Client: My target is a DUF1963 domain-containing protein from Actinomycetes, and my binder is a nanobody. What does the site look like?

Target sequence: MSEDGLEVEWTPPSEYRIEIGTEPLDRPARNSVGGWPYFDDGQEWPRCFCGERMALFFQLDLPEDIEFFGGEHLSVFHCAHHNEASDPVTADGRLVPRFWEAPQPPFPGSFWRVLLQRDPGIPEAEPEPAVRALPLTLRPAKDTYFKVGGTASWVQYPEYYRCACGAELAFVCQVPENWAFGVSPGAPVQPYSIRDDAYLLFLGNEVYLLACPQRCDPAAVFPVNQN

Starting nanobody: EVQLVESGGGVVQPGGSLRLSCAASGFTISKYMMYWYRQAAGIERELIAAIFRSGDTSYVDSVKGRFTISRDNSENTMYLQMNSLRAEDTGLYYCATDITSPTGIKRSYWGQGTLVTVSS

The two are predicted to dock like this:
């Protein structure tokens, strides 16, 4: 029998539901809402253009079987004050170089830093002060909206972006619309929020984190918003 | 094809009330997050209220407790109920939404605005 008909079987990408616990953390955890961020050497706590530290919303270790990014540490920072939706700036069909470093035109209403780091080993000494630290676990799942891996569950039509290097960005993580991140008493009020006791990520839009599979920079992750 | 038309603006004394409407056509409002913006003379346009697909709402601090955003899905219309109006609420009020096309192009759609004047 001829071997020229050999096919590679398609296997669905691994997908994991994000589950948030209810018991506050009192020590560092690598998978957490809020908590103590883990940074590679030389990575500083991200700051907004307004001078404030960005809030750590969540962080996690990506399971090893996730395509391109398995084994990496994902952390999501967003300015609590400049919390509007992101707006892509492209040139020649690509996101501009270092698209994470400048406020989006024409009105700087949103500023974020999403990191994929290879091997951060030591947590910061002090935790995120505003977002309440809670445990985060990953469980294999399908057809879910708070997740890592698999494919984006687009609420509108799919959106596609290319890194400045030319590679098409690949899906990493999705946060569902209106996901409320509980805050500590006395945390600064976010300008646009449905609650006094919680922060929303990107105005509460559905968020899709897309990253460059060529790993151009730990910060080469673009947060697509839909609603 | 997509169209947003605001109405209900007018002149009112401080402490008064107005209800703004945003009639939508070319899309179904319950499938999208919808916004109210306002613009006072010489000031940049500001987001003041949003309603999510779930029906949950969000407000800027300056209008919390005074303004209520809502929608009637059967009329494909969004509303802004404005109570306890103040002089600083004077401005053009716009409704808006963002829609991603089948080809993956995201666009912002805006109405032409309705004027609210609060004067004594």
């Amino acid at each position: 029998m001829s071997e020229d008909g050999l096919e590679v079987e398609w296997t669905p990408p691994s997908e994991y539901r994000i589950e948030i616990g209810t018991e506050p953390l009192d020590r560092p955890a690598r998978n957490s809402v809020g908590g103590w961020p883990y940074f590679d050497d030389g990575q500083e706590w991200p700051r907004c253009f307004c001078g404030e530290r960005m809030a750590l919303f969540f962080q996690l270790d990506l399971p090893e079987d996730i395509e391109f990014f398995g084994g990496e540490h994902l952390s999501v920072f967003h300015c609590a004050h400049h919390n509007e939706a992101s707006d892509p700036v492209t040139a020649d069909g690509r996101l501009v170089p270092r698209f994470w470093e400048a406020p989006q035109p024409p009105f700087p209403g949103s500023f974020w830093r999403v990191l994929l780091q290879r091997d951060p080993g030591i947590p910061e000494a002090e935790p995120e002060p505003a977002v309440r630290a809670l445990p985060l676990t990953l469980r294999p799942a399908k057809d879910t909206y708070f997740k890592v891996g698999g494919t984006a569950s687009w609420v509108q039509y799919p959106e596609y972006y290319r890194c400045a290097c030319g590679a098409e960005l690949a899906f990493v993580c999705q946060v569902p619309e209106n996901w409320a991140f509980g805050v500590s008493p006395g945390a600064p009020v976010q300008p646009y929020s449905i609650r006094d006791d919680a922060y929303l990520l990107f105005l509460g839009n559905e968020v899709y984190l897309l990253a460059c599979p060529q790993r151009c920079d730990p910060a080469a992750v673009f947060p697509v918003n839909q609603n | 094809e997509v169209q947003l038309v605001e109405s209900g603006g007018g002149v009112v004394q401080p402490g008064g009330s107005l209800r703004l409407s945003c009639a939508a056509s070319g899309f179904t409002i319950s499938k999208y997050m919808m916004y109210w913006y306002r613009q006072a003379a010489g000031i940049e346009r500001e987001l003041i209220a949003a309603i999510f697909r779930s029906g949950d709402t969000s407000y800027v601090d300056s209008v919390k407790g005074r303004f209520t955003i809502s929608r009637d899905n059967s009329e494909n219309t969004m509303y802004l109920q404005m109570n306890s109006l103040r002089a600083e609420d004077t401005g053009l009020y716009y409704c808006a939404t963002d829609i991603t096309s089948p080809t993956g192009i995201k666009r912002s759609y805006w109405g032409q605005g309705t004027l609210v004047t609060v004067s004594s």

Consultant: It is mostly loops, with a few strand residues. Numbering runs sequentially along each chain, with no antibody scheme. The nanobody's CDR3 lies against target Gln156, Tyr157 and Glu159, while CDR1 reaches the terminal Asn227. CDR2 meets target Glu177, Asn178, Ile194 and Leu203, and the framework rests on target Tyr192. All structures and outcomes here are computed, not measured.

Client: With the starting nanobody as the template, what does Tyr59Gly + Asp98Thr do?

Consultant: Predicted affinity is essentially unchanged. Both original residues only graze the target. Binder Thr98 gains a backbone hydrogen bond to target Gln156, but binder Ser58 loses its bond to target Ser193, and binder Asp61 approaches the like-charged target Asp196. Gains and losses may cancel, and the template stays.

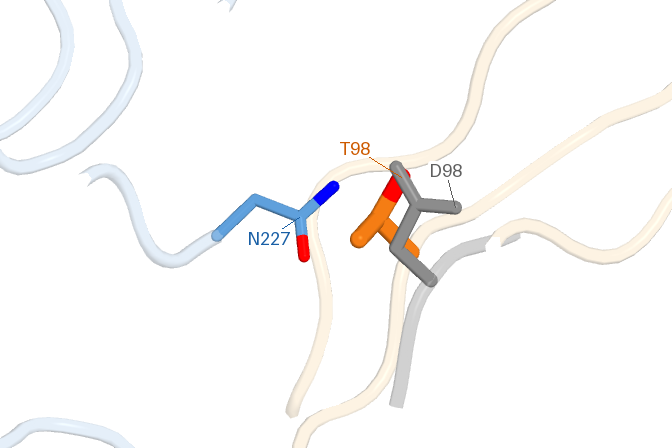
Asp98Thr near target Asn227, with the old side chain gray, the new one orange and target residues blue. In every panel, a dashed line is a polar contact in that particular model; only those that persist from model to model count as bonds in the text.

Client: What about Thr100Asp?

Consultant: Predicted affinity decreases sharply. Binder Thr100 packs against target Gln156, Tyr157 and Glu159, hydrogen bonding to Gln156 and Glu159. The mutant has no reliable placement, plausibly because aspartate brings a negative charge beside that glutamate.

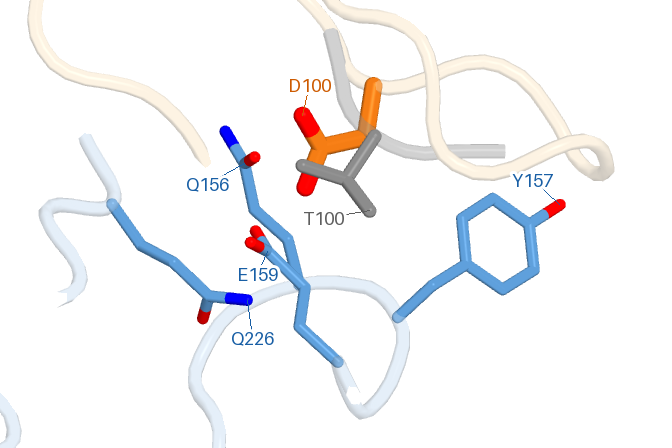
Thr100Asp with target Gln156, Tyr157, Glu159 and Gln226.

Client: And Asp56Tyr + Gly104Met?

Consultant: This is a far poorer predicted binder, with no trustworthy bound structure. Binder Asp56 normally hydrogen bonds to target Asn178, and binder Gly104 brushes target Pro158 and Glu159. Losing the bond or the glycine's flexibility could be responsible.

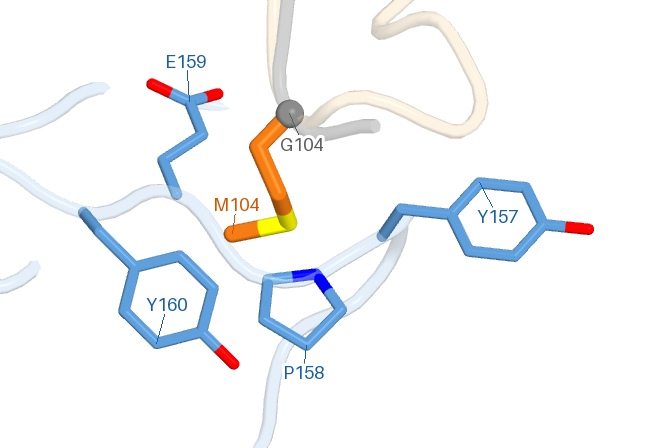
Gly104Met laid onto the template's pose, beside target Tyr157, Pro158, Glu159 and Tyr160.

Client: How does Ser58Asp + Thr100Leu fare?

Consultant: It ranks far lower and cannot be placed with confidence. Binder Ser58 hydrogen bonds to the backbone of target Ser193, and binder Thr100 to target Glu159. Neither new side chain can donate such a bond, which may contribute, though their effects cannot be separated.

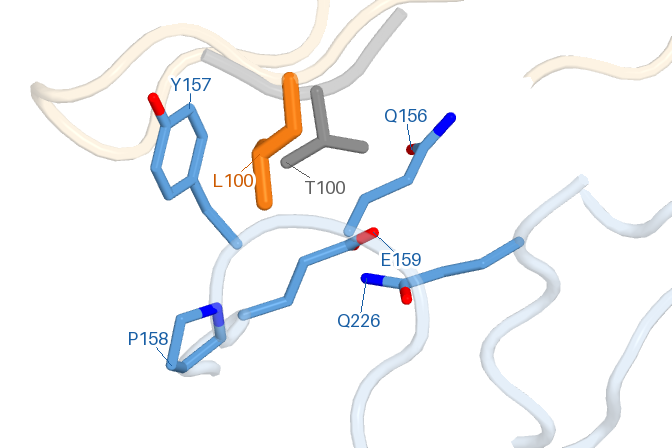
Thr100Leu among target Gln156, Tyr157, Glu159 and Gln226.

Client: What happens with Phe52Asn + Lys106Ser?

Consultant: The pair is expected to reduce affinity greatly, and no dependable complex emerges. Binder Phe52 lies against target Asn178, Ile194, Leu203 and Gly204, while binder Lys106 forms a salt bridge with target Glu159. Small, neutral polar replacements probably sacrifice both the packing and the charge pairing.

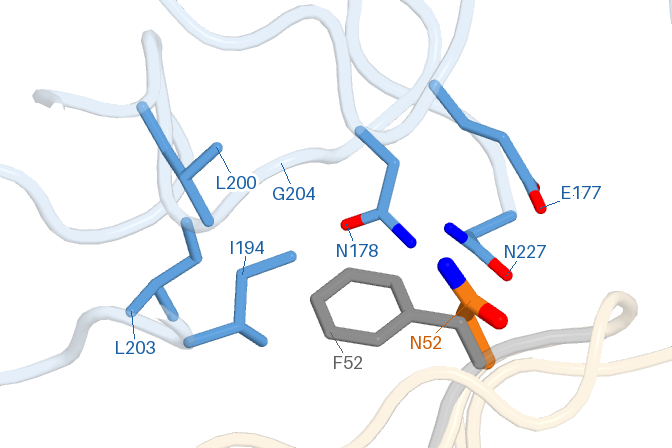
Phe52Asn laid onto the template's pose, near target Asn178, Ile194, Leu203 and Gly204.

Client: And Ser58Ile alone?

Consultant: Predicted affinity increases. Serine's hydrogen bond gives way to isoleucine packing against target Ser193, Ile194 and Leu203, although binder Phe52 loses touch with that leucine. Covering this hydrophobic patch seems worth more than the polar bond. This mutant becomes the template.

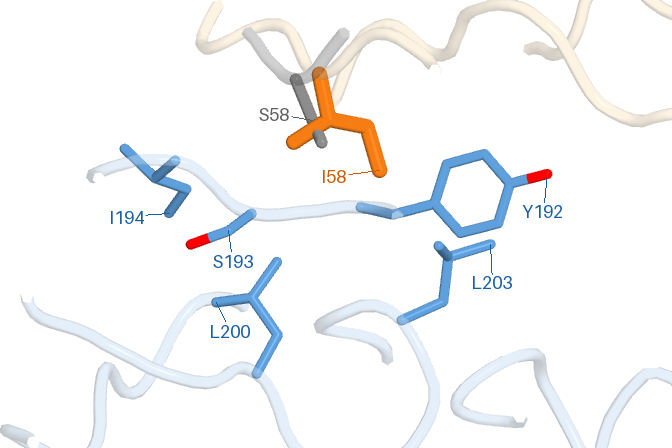
Ser58Ile with target Tyr192, Ser193, Ile194 and Leu203.

Client: What does Tyr32His + Thr100Trp do?

Consultant: It is predicted to boost binding, and both replacements carry forward. Binder Trp100 gives up threonine's backbone bond to target Gln156 and its contact with target Tyr157, but reaches target Gln226 and Asn227 while still hydrogen bonding to Glu159. The indole offers a broad surface plus a donor, which may suit this polar stretch. Binder His32 only skims target Gln156, where tyrosine packs. Elsewhere, binder Lys31 gains a backbone bond to that glutamine and binder Lys106 pairs with target Asp87, while binder Arg53 loses its salt bridge to target Glu206.

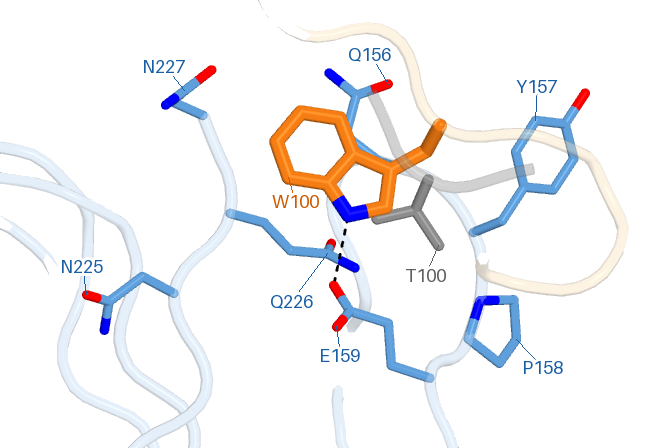
Thr100Trp among target Gln156, Glu159, Gln226 and Asn227.

Client: How about Met33Arg + Tyr35His + Pro102Arg?

Consultant: This is a better predicted binder and the new template. Binder Arg33 keeps methionine's packing against target Asn227 and adds a hydrogen bond to the backbone of target Leu203. Binder His35 loses tyrosine's bond to target Asn227, and binder Arg102 rests on target Tyr157 as proline does. The new donor at binder position 33 is a plausible cause, but nothing isolates it.

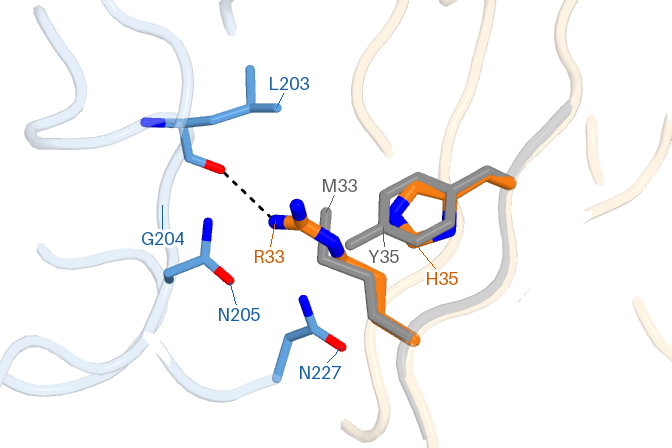
Met33Arg + Tyr35His beside target Leu203, Gly204, Asn205 and Asn227.

Client: What does Trp100Thr do in this template?

Consultant: Predicted affinity decreases. Threonine recovers its backbone bond to target Gln156 but no longer packs against target Gln226 and Asn227, and the bonds gained by binder Lys31 and Lys106 disappear. This single replacement shows that tryptophan itself is favored, probably for its reach.

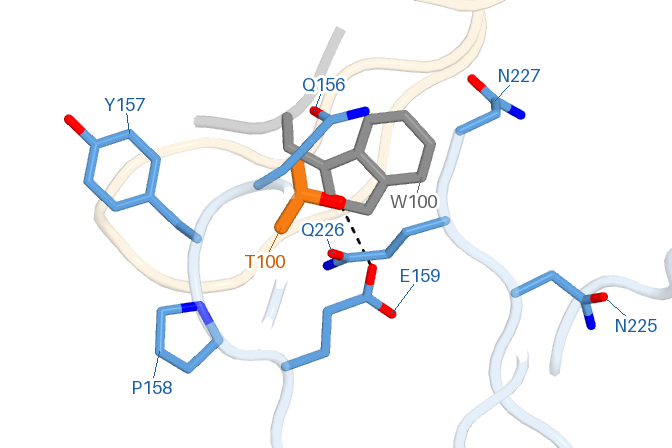
Trp100Thr with target Gln156, Glu159, Gln226 and Asn227.

Client: And Arg33Glu + Ser101Gly + Gly104Arg?

Consultant: It is predicted to diminish binding severely, leaving no credible pose. Binder Ser101 and Gly104 make only glancing contact around target Tyr157. Glutamate cannot donate arginine's bond to the backbone of target Leu203, though moving a glycine within CDR3 could also disturb that loop.

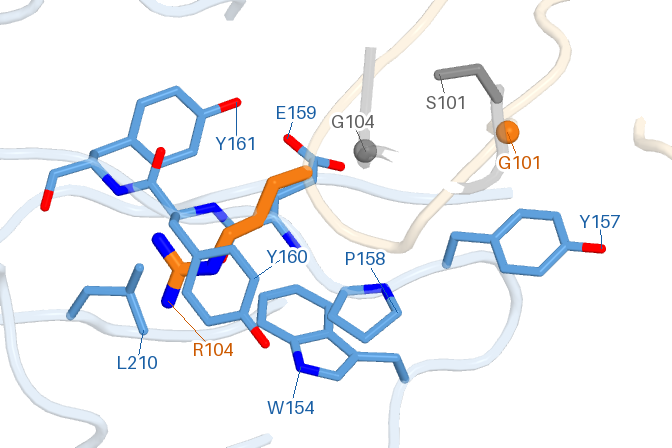
Ser101Gly + Gly104Arg laid onto the template's pose, near target Tyr157, Pro158 and Glu159.

Client: What about Phe52Tyr + Trp100Tyr?

Consultant: The mutant ranks much lower, and its placement is uncertain. An added hydroxyl may fit badly where binder Phe52 meets target Glu177, Asn178 and Gly204, or tyrosine may fail to reproduce the contacts of binder Trp100. Keeping both positions aromatic is not enough.

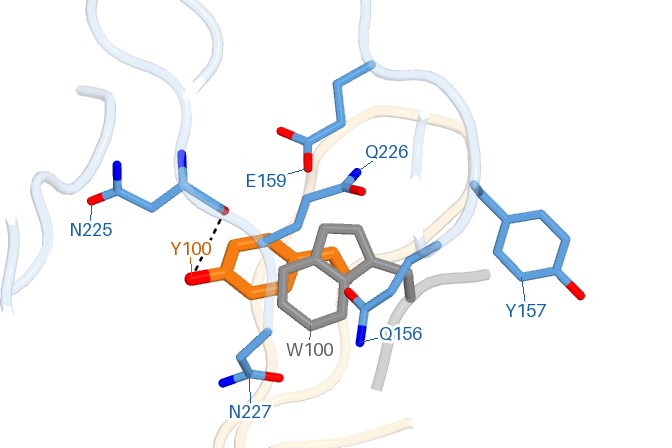
Trp100Tyr beside target Gln156, Glu159, Gln226 and Asn227.

Client: And Trp100Val?

Consultant: It is expected to reduce affinity. Valine packs against target Gln156, Tyr157, Glu159 and Gln226, but misses Asn227 and has no side-chain donor for Glu159. Those losses seem to outweigh its backbone bond to target Gln156, and the template keeps tryptophan.

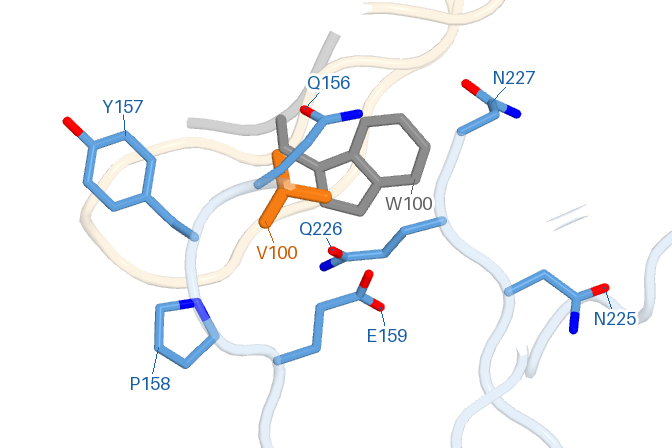
Trp100Val among target Gln156, Tyr157, Glu159, Gln226 and Asn227.

Client: How does Ile58Leu + Asp98Asn fare?

Consultant: It ranks higher and becomes the template. Binder Leu58 packs against target Tyr192 instead of Ser193, Ile194 and Leu203. Binder Asn98 hydrogen bonds to target Asn227, which aspartate hardly reaches; a neutral amide may sit more comfortably near the target's chain end. Binder Arg33 also gains a bond to target Asn205, and binder Arg53 regains its salt bridge with target Glu206. Either replacement could drive the gain.

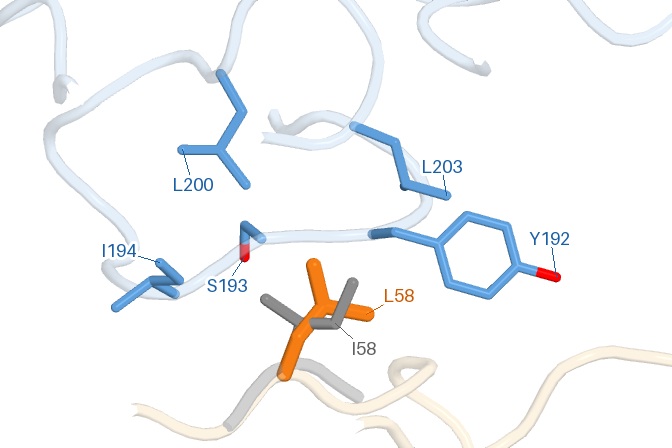
Ile58Leu with target Tyr192, Ser193, Ile194 and Leu203.

Client: What happens with Leu58His + Asn98Ser + Lys106Trp?

Consultant: Predicted affinity decreases steeply, and the nanobody sits differently. Binder His58 meets target Tyr157 instead of Tyr192. Binder Trp106 trades lysine's salt bridge with target Asp87 for contacts with target Leu203, Asn205 and Asn227, while binder Ser98 still bonds to target Asn227. The new contacts apparently do not make up for leaving the earlier arrangement.

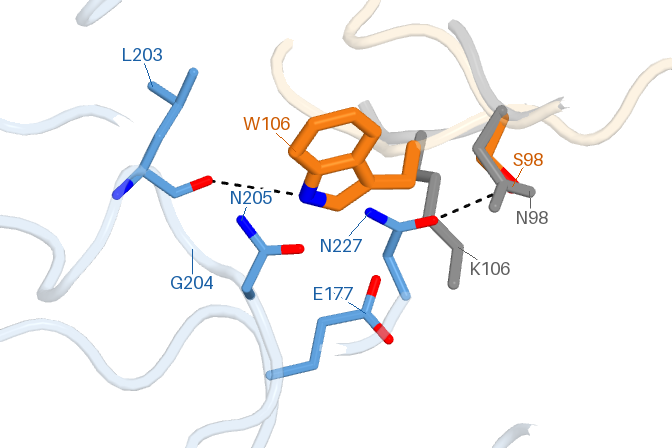
Asn98Ser + Lys106Trp near target Leu203, Asn205 and Asn227, with the template laid onto the new pose.

Client: And Arg33Lys + Trp100Thr?

Consultant: That is a poorer predicted binder. Binder Lys33 preserves arginine's contacts, but binder Thr100 again gives up target Gln226 and Asn227, and binder Asn98 loses its bond to the latter. Since Trp100Thr alone also ranks lower, it is the likelier cause.

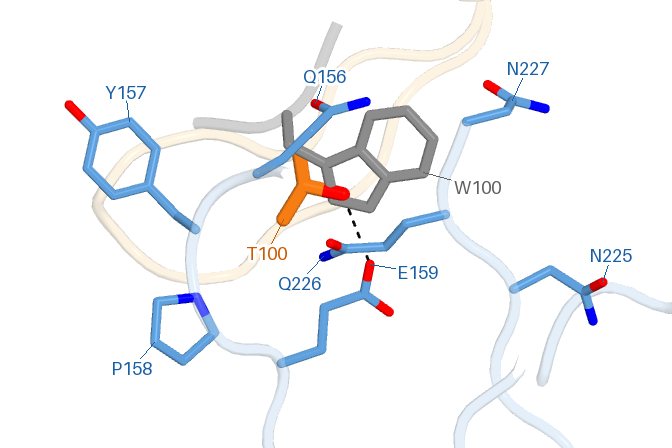
Trp100Thr beside target Gln156, Tyr157, Glu159, Gln226 and Asn227.

Client: Which design ranks highest overall?

Consultant: The current template, a far better predicted binder than the start, with a confidently modelled interface. It carries Tyr32His + Met33Arg + Tyr35His + Ser58Leu + Asp98Asn + Thr100Trp + Pro102Arg.

Final sequence: EVQLVESGGGVVQPGGSLRLSCAASGFTISKHRMHWYRQAAGIERELIAAIFRSGDTLYVDSVKGRFTISRDNSENTMYLQMNSLRAEDTGLYYCATNIWSRTGIKRSYWGQGTLVTVSS

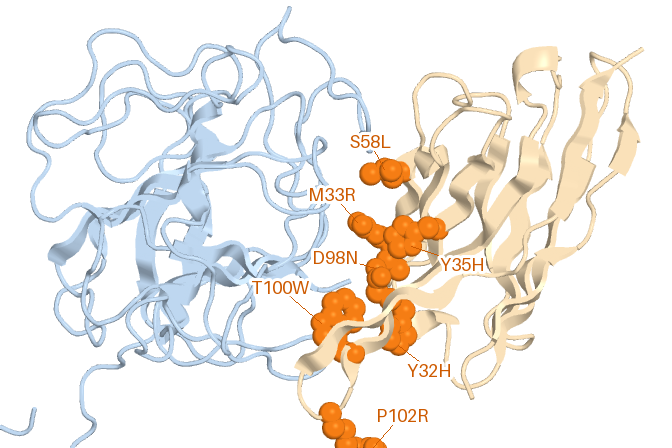
The final complex, with the target pale blue, the binder pale orange and side chains that differ from the start as orange spheres.

Client: What does this target want from a binder?

Consultant: The predictions most clearly favor tryptophan at binder position 100, stretching from target Gln156 and Glu159 to Gln226 and Asn227, and a branched hydrophobic side chain at binder position 58, against the loop bearing target Tyr192. With support only from combined replacements, they also favor a long, positive hydrogen-bond donor at binder position 33 and a neutral amide at 98, both engaging target Asn227.

The highest-ranked design retains binder Phe52 for packing, Arg53 and Lys106 for pairing with target acids, and Ser54 and Asp56 for bonding to target Asn178. The predictions argue against smaller residues at binder position 100, especially aspartate. Less certainly, they discourage acids at binder positions 33 and 58, bulk at 104, and replacing binder Phe52, Asp56 or Lys106.